Researcher: The target is methylated-DNA--protein-cysteine methyltransferase from Sordariomycetes, and the binder is an antibody Fv, numbered sequentially along each chain.

Target: MTVTKSTSTIPSRSIPLPSPLQTSARGTPFERSVWALTCQIPPGSFSTYAILAARLKSSPRAVGNALRRNPFAPAVPCHRVVATGGTLGGFKGKIARRDGEGITLQEKRTLLRKEGVKFDAVSGKVLGTPFTAFV

Starting design: VH: EVQLQQSGPELVKPGASVKMSCKASGYTFTDYKIHWVKQKPGQGLEWIGYIDPDNGNTKYNEKFKGKATLTSDKSSSTAYMELSSLASEDSAVYYCARERGEYSIYYWGQGTLVTVSA VL: NIMMTQSPSSLAVSAGEKVTMSCKSSQSLYNSTFLLDLLAWYQQKPGQSPKLLIYWGSIRASGVPDRFTGSGSGTDFTLTISSVQAEDLAVYYCHQTNSGHTFGGGTKLEIK

Modelled complex:
Amino acid sequence: MTVTKSTSTIPSRSIPLPSPLQTSARGTPFERSVWALTCQIPPGSFSTYAILAARLKSSPRAVGNALRRNPFAPAVPCHRVVATGGTLGGFKGKIARRDGEGITLQEKRTLLRKEGVKFDAVSGKVLGTPFTAFV
Amino acid sequence: EVQLQQSGPELVKPGASVKMSCKASGYTFTDYKIHWVKQKPGQGLEWIGYIDPDNGNTKYNEKFKGKATLTSDKSSSTAYMELSSLASEDSAVYYCARERGEYSIYYWGQGTLVTVSA
Amino acid sequence: NIMMTQSPSSLAVSAGEKVTMSCKSSQSLYNSTFLLDLLAWYQQKPGQSPKLLIYWGSIRASGVPDRFTGSGSGTDFTLTISSVQAEDLAVYYCHQTNSGHTFGGGTKLEIK
Repeated sequence: MTVTKSTSTIPSRSIPLPSPLQTSARGTPFERSVWALTCQIPPGSFSTYAILAARLKSSPRAVGNALRRNPFAPAVPCHRVVATGGTLGGFKGKIARRDGEGITLQEKRTLLRKEGVKFDAVSGKVLGTPFTAFV
Repeated sequence: EVQLQQSGPELVKPGASVKMSCKASGYTFTDYKIHWVKQKPGQGLEWIGYIDPDNGNTKYNEKFKGKATLTSDKSSSTAYMELSSLASEDSAVYYCARERGEYSIYYWGQGTLVTVSA
Repeated sequence: NIMMTQSPSSLAVSAGEKVTMSCKSSQSLYNSTFLLDLLAWYQQKPGQSPKLLIYWGSIRASGVPDRFTGSGSGTDFTLTISSVQAEDLAVYYCHQTNSGHTFGGGTKLEIK
């Protein structure tokens, strides 16, 4: 069993919104709330649709739909949100990307691996404890 | 399916201006920047700039400031480039292209040929 | 202000041969925020628009055959075609997006 780090070693607690969120009015208020929370997840960590949904008093499906609509990938790091249990797809573990929108499952896996997230070799699920330290 | 349909070829005289269009379909136009790229006959690709249709913000290659003007129209899902004070070195194919995410150009229009003839 | 240099400027090979071509940048293309090399390769066949082959240094775009491989990091990148096909006749361009946007000068591939 391998424990992955749950937080970044970078000393900032308040991560500014990425430039696209600061300069664009794109997205509904709910979508923007999801994207802003997502920006708080440091590289090398991940969180879950369920955790974000609980924070926003919403559902994992609604969070997944908002992340599917993210036009700012990877600057708004939707790839860092996975299903409970570590599956990379949207709600129910399925890929929810349309051509030309968001990021693909391949891109999500690539970004997570480069950030140091570990995967189970057999199941393909992410390993480690989800990030929960949202502000 | 994402498509970028560009306006047809232009034959123009030195000193004139030309405005070409790039009509986007298959996605939400305001979600992604549109880039413009120049290619002179038999030569390589040169980045001109981009426009963000969501807010109208532009960024230009310094070589094209004063030469190219990028605009867009949300209601018609169309990006435009105007080239001013045309000279023979402006004869080229001009592409519009849409990025995928922040850091990769993925979808290209078919190009608009501009010929500047004395 | 990142300069991109491609080599060779052209080459001709027989079908089935392996081809490598080089793209070098004047500054690192590694982006420490995303932990990625922001380097792409485009194929432009005669009379056609450019087509994305490789992005993030080594990831194939959708529909690109696995004979195309991007490799390298930092300032030195290579596109490899493991067994060249007749339809690979094209000019190949690298493109950096780490600081502004710069295309390389291109490598023209001809098939004998």

How does this design sit?

Modeller: All structures and binding effects here are computed predictions, not experimental findings. VH Asp31 forms salt bridges with target Arg26 and Arg69, while VH Arg98 and Tyr107 hydrogen-bond to the backbone of target Gly100. VL Phe34 rests on target Pro74 and Ala75. On a target helix, Glu107 meets VH Arg100, VL Tyr55 and VL Trp56, and Lys114 meets VL Leu35 and Leu36.

Researcher: Does a candidate with VL I59F bind more tightly or more loosely than the start?

Modeller: Neither; it is predicted to bind about as well. In CDR-L2, isoleucine lies against target Gln106 and Thr110. Phenylalanine keeps Thr110 and trades Gln106 for Glu107, with no evident benefit from its larger ring. The start remains the current lead.

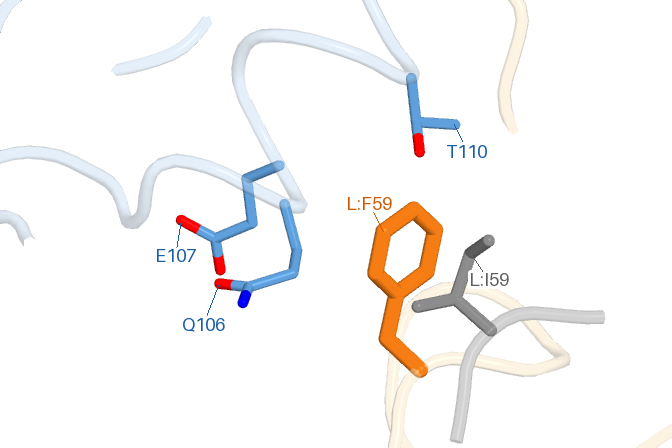
VL I59F beside target Gln106, Glu107 and Thr110, with the old side chain gray, the new one orange and target residues blue. These views use one predicted model apiece and draw its polar contacts as dashes; some don't hold up in repeat predictions, and the text doesn't count them.

Researcher: Is combining VH R100T, VH G101A and VL L36F deleterious?

Modeller: Yes, severely so in the prediction, and the mutations are dropped. In the current lead, VH Arg100 pairs with target Glu107, VH Gly101 grazes target Pro71 and Ala73, and VL Leu36 touches target Leu111 and Lys114. The candidate cannot be placed reliably. Losing the salt bridge is a plausible cause, but no mutation is isolated.

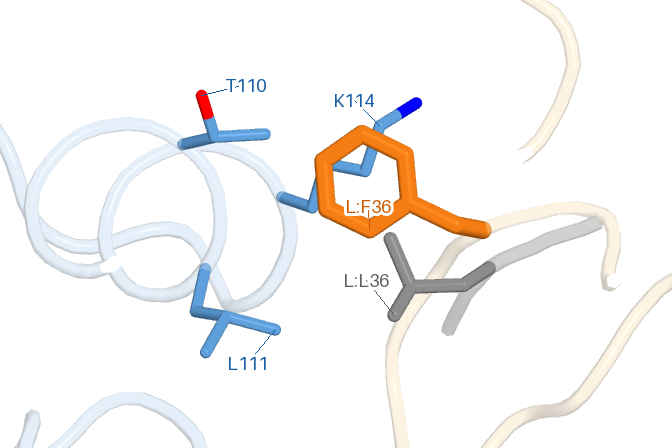
VL L36F overlaid on the earlier pose, near target Thr110, Leu111 and Lys114.

Researcher: What consequence does VL I59L have?

Modeller: Predicted binding becomes stronger, making this the current lead. Leucine keeps target Gln106 and exchanges Thr110 for Glu107. Phenylalanine also reaches Glu107 without helping, so that contact alone is no explanation. Leucine's shape may simply fit this helix better.

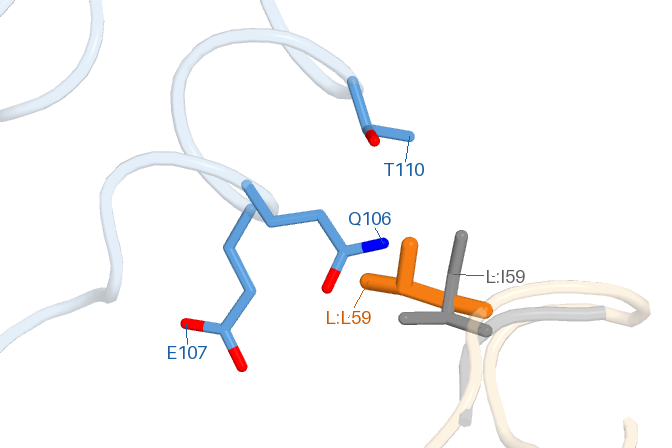
VL I59L beside target Gln106, Glu107 and Thr110.

Researcher: Is a candidate with VL T33V, W56I and L59K worse than the current lead?

Modeller: Yes, it is predicted to be far worse and is set aside. VL Thr33 has no stable contact, but VL Trp56 covers target Glu107 and Leu111, and VL Leu59 lies along the same helix. Shrinking the ring and adding a charge may disrupt that packing, though there is no trustworthy pose to show it.

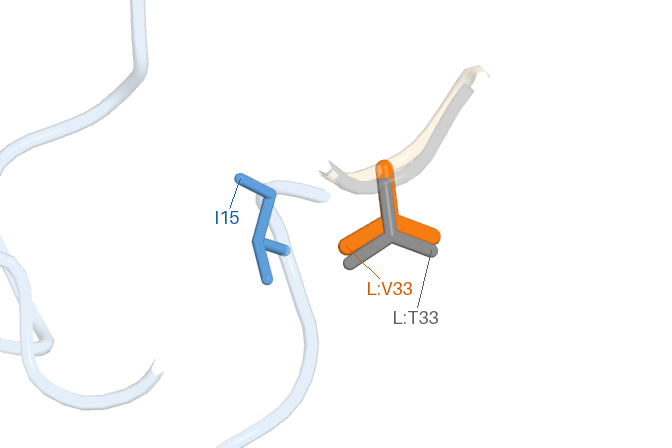
VL T33V overlaid on the earlier pose, near target Ile15.

Researcher: With VH D31F, D54E and E102L, is binding tighter or looser?

Modeller: Tighter, as modelled, and all three carry forward. In the previous lead, VH Asp31 touches target Pro71 and makes a backbone hydrogen bond to target Arg26. Phenylalanine spreads across target Arg26, Trp35, Arg69 and Pro71, whose flat groups and hydrocarbon segments can suit a ring. The longer VH Glu54 keeps the hydrogen bond to target Ser24 and adds a salt bridge to Arg26. VH Leu102 settles on target Pro74, where glutamate only skimmed the nearby surface. The pose also shifts, and VH Thr28 gains a hydrogen bond to target Arg69, so credit belongs to the set.

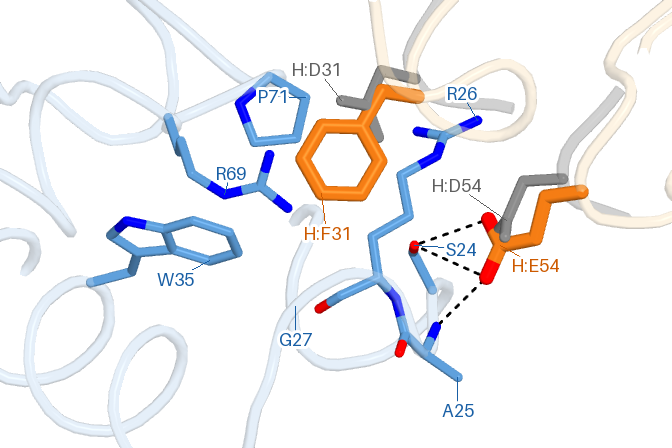
VH D31F and D54E among target Ser24, Arg26, Trp35, Arg69 and Pro71.

Researcher: Are VH F31Y, VH Y103G and VL N31D deleterious together?

Modeller: No, they are predicted to be neutral, and the current lead stays. VH Tyr31 hydrogen-bonds to target Arg69 but loses Trp35. Glycine at VH 103 gives up packing against target Ala73, Ile103 and Glu107, while VL 31 makes no lasting contact either way. Gains may offset losses, or VH Tyr103 may contribute little.

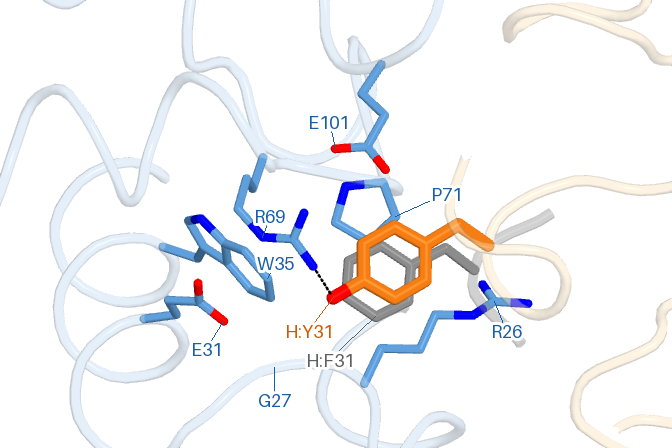
VH F31Y among target Arg26, Trp35, Arg69 and Pro71.

Researcher: What do VH G101L, VH S104L and VL F34Y do to binding?

Modeller: It is expected to strengthen, and this becomes the current lead. VH Leu101 reaches target Ala73 and Pro74, where glycine had no stable contact. VH 104 stays off the target, and VL Tyr34 covers target Pro74 and Ala75 as phenylalanine did. Burying more of this nonpolar loop may explain the gain, although VH G101L is not tested alone.

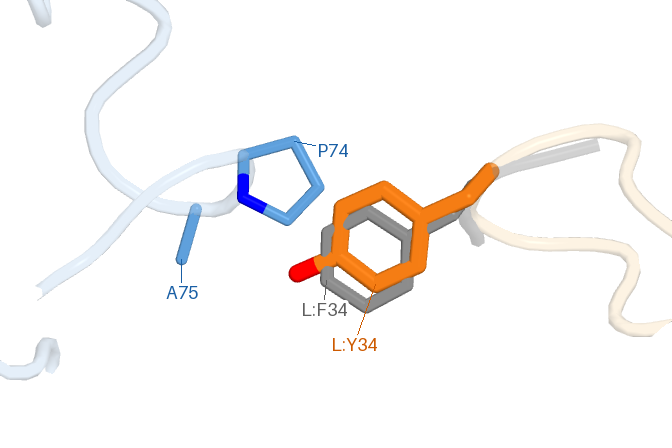
VL F34Y beside target Pro74 and Ala75.

Researcher: Is the candidate with VH Y27M, VL L35M and VL Y55Q worse?

Modeller: No, its computed binding is comparable, so the current lead stands. VH 27 remains at the fringe, and VL Met35 touches target Glu115 as well as Lys114. VL Gln55 preserves tyrosine's hydrogen bond and packing with target Glu107, suggesting that a polar group can serve there without a ring.

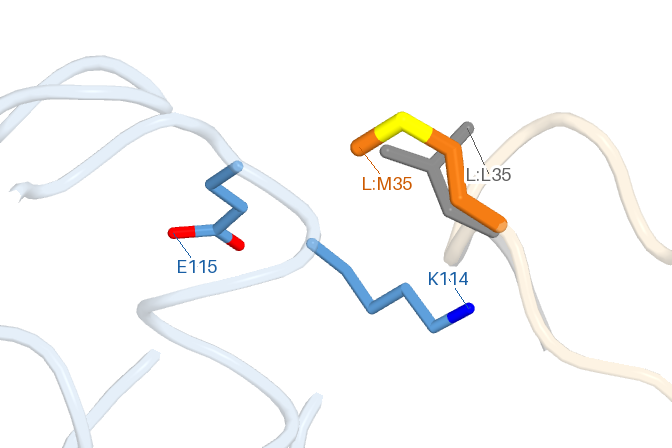
VL L35M beside target Lys114 and Glu115.

Researcher: Do VH L101P, VH Y107P and VL L35I tighten or loosen binding?

Modeller: Neither, by prediction, and they are not kept. VH Pro101 retains target Ala73 but not Pro74, VH Pro107 loses the hydrogen bond to target Gly100, and VL Ile35 still meets target Lys114. VH Phe31 gains a backbone hydrogen bond to target Arg26, which may compensate.

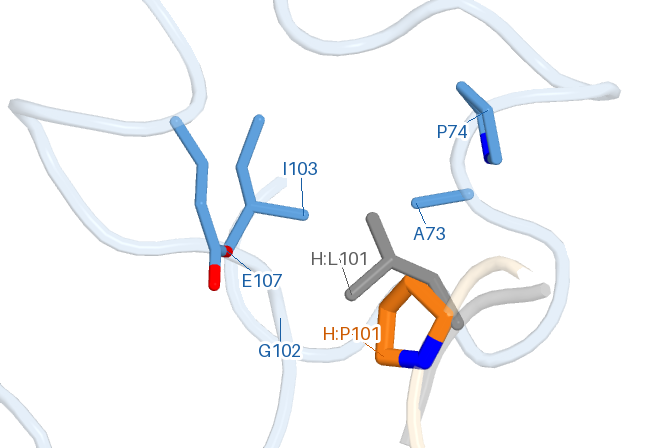
VH L101P near target Ala73, Pro74, Ile103 and Glu107.

Researcher: Is VH Y32I with VL Y34I and L59S deleterious?

Modeller: Yes, the set is modelled as deleterious and is dropped. VH Tyr32 lies against target Pro71 and Glu101 and bonds to the backbone of target Gly102, whereas isoleucine only brushes the surface. VL Ile34 loses target Ala75, and VL Ser59 gives up target Gln106 and Glu107. The pose shifts, and VH Leu101 and Leu102 both leave target Pro74. Smaller side chains at three sites probably cost more than the new contacts elsewhere return.

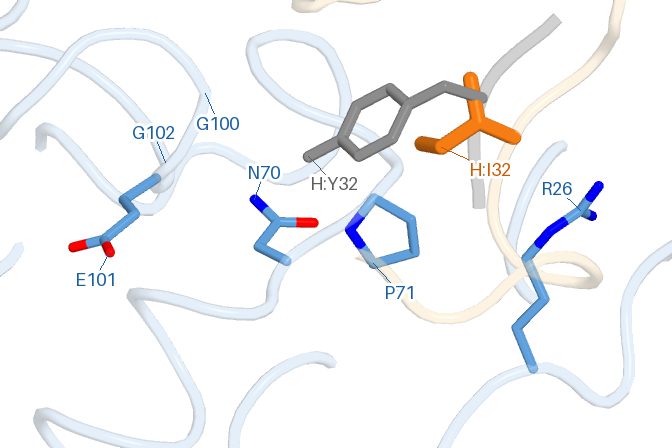
VH Y32I near target Arg26, Pro71, Glu101 and Gly102.

Researcher: What follows from VL L35Y alone?

Modeller: Predicted binding is essentially unchanged, so leucine stays. Tyrosine keeps target Lys114 and adds Glu115, as methionine does, while VH Leu101 loses target Pro74. Extra bulk at VL 35 seems tolerated but unrewarded.

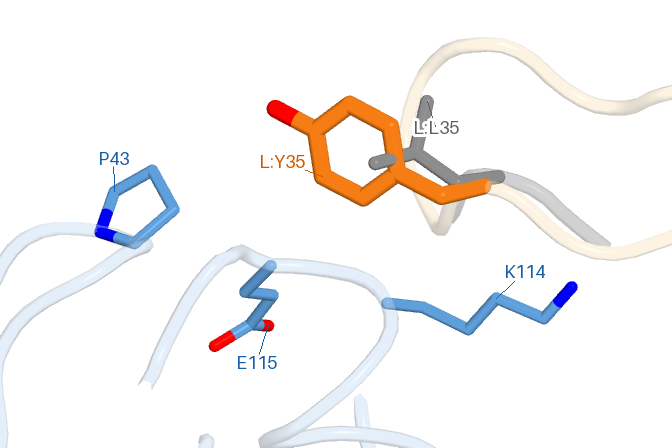
VL L35Y near target Pro43, Lys114 and Glu115.

Researcher: Does a candidate with VH R98L, VL L35G and VL Y55F bind worse?

Modeller: Yes, worse in the prediction, and the current lead holds. VH Leu98 cannot make arginine's hydrogen bond to target Gly100, and VL Gly35 hardly reaches target Lys114. VL Phe55 still rests on target Glu107 but lacks the hydroxyl that bonds to it. VH Leu101 also slips off target Pro74. These losses cannot be weighed separately.

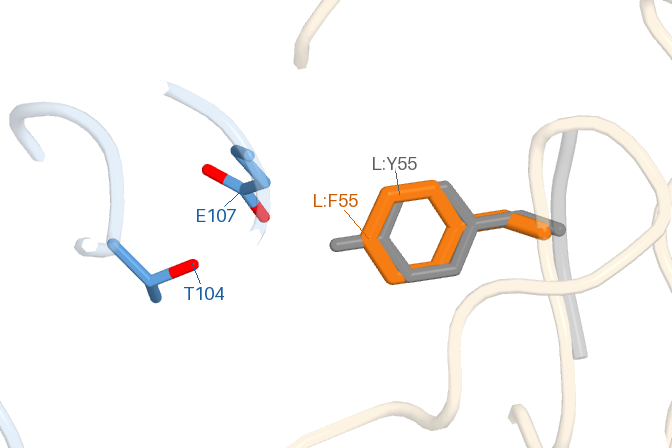
VL Y55F beside target Thr104 and Glu107.

Researcher: Is binding tighter or looser with VH F31Y, R98H and Y107N?

Modeller: It is expected to be about the same, so none is adopted. VH Tyr31 again loses target Trp35 and bonds to Arg69. VH 98 and 107 both lose their hydrogen bonds to target Gly100, while VH Leu101 gains target Ile103 and VL Leu35 gains target Glu115. Those hydrogen bonds look dispensable here, which tentatively points to the VL mutations in the previous candidate's decline.

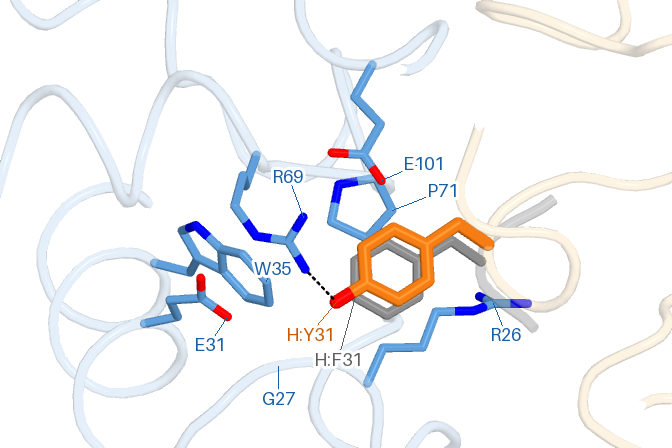
VH F31Y with target Arg26, Trp35, Arg69 and Pro71.

Researcher: Is VH E54Y deleterious?

Modeller: No, it is computed to be neutral, and glutamate stays. Tyrosine gives up the salt bridge to target Arg26 and the hydrogen bond to Ser24, but lies against target Ala25 and Arg26 and still bonds to the Ala25 backbone. VH Val2 and Tyr27 also gain contact with target Asp99. The charge appears replaceable.

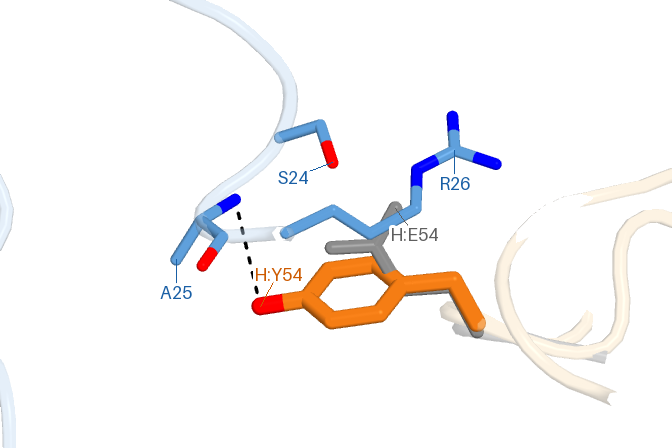
VH E54Y beside target Ser24, Ala25 and Arg26.

Researcher: Which design is best overall?

Modeller: The one carrying VH D31F, D54E, G101L, E102L and S104L with VL F34Y and I59L. It is predicted to bind far better than the start, with a confidently modelled interface.

Final design: VH: EVQLQQSGPELVKPGASVKMSCKASGYTFTFYKIHWVKQKPGQGLEWIGYIDPENGNTKYNEKFKGKATLTSDKSSSTAYMELSSLASEDSAVYYCARERLLYLIYYWGQGTLVTVSA VL: NIMMTQSPSSLAVSAGEKVTMSCKSSQSLYNSTYLLDLLAWYQQKPGQSPKLLIYWGSLRASGVPDRFTGSGSGTDFTLTISSVQAEDLAVYYCHQTNSGHTFGGGTKLEIK

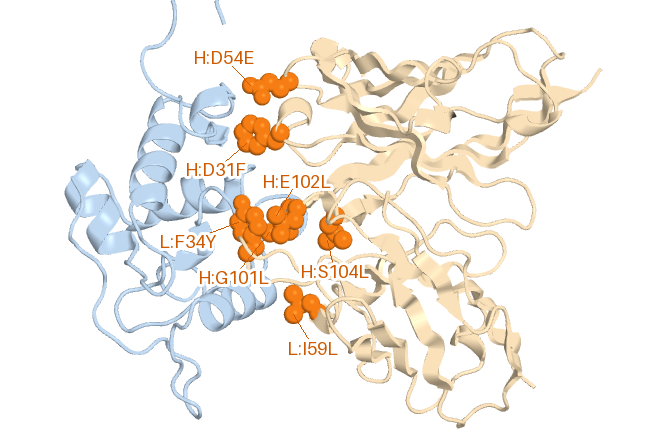
The final complex, with the target pale blue, the binder pale orange and side chains that differ from the start as orange spheres.

Researcher: What does this target want from a binder?

Modeller: The predictions favor an aromatic ring at VH 31 against target Arg26, Arg69 and Pro71, with VH Tyr32 alongside and glutamate or tyrosine at VH 54. Over the target loop from Ala73 to Ala75, they favor nonpolar side chains at VH 101 and 102 and a ring at VL 34. Around target Glu107, they favor keeping VH Arg100 and VL Trp56, with a hydrogen-bond donor at VL 55 and leucine at VL 59. VL 35 accepts several sizeable side chains against target Lys114, and VH 107 tolerates change.

Avoid stripping target Glu107 of its polar partners or shrinking the side chains at VH 32 and VL 34, 35, 56 and 59. Most of these preferences are inferred from combined mutations; only leucine at VL 59 shows a predicted gain on its own.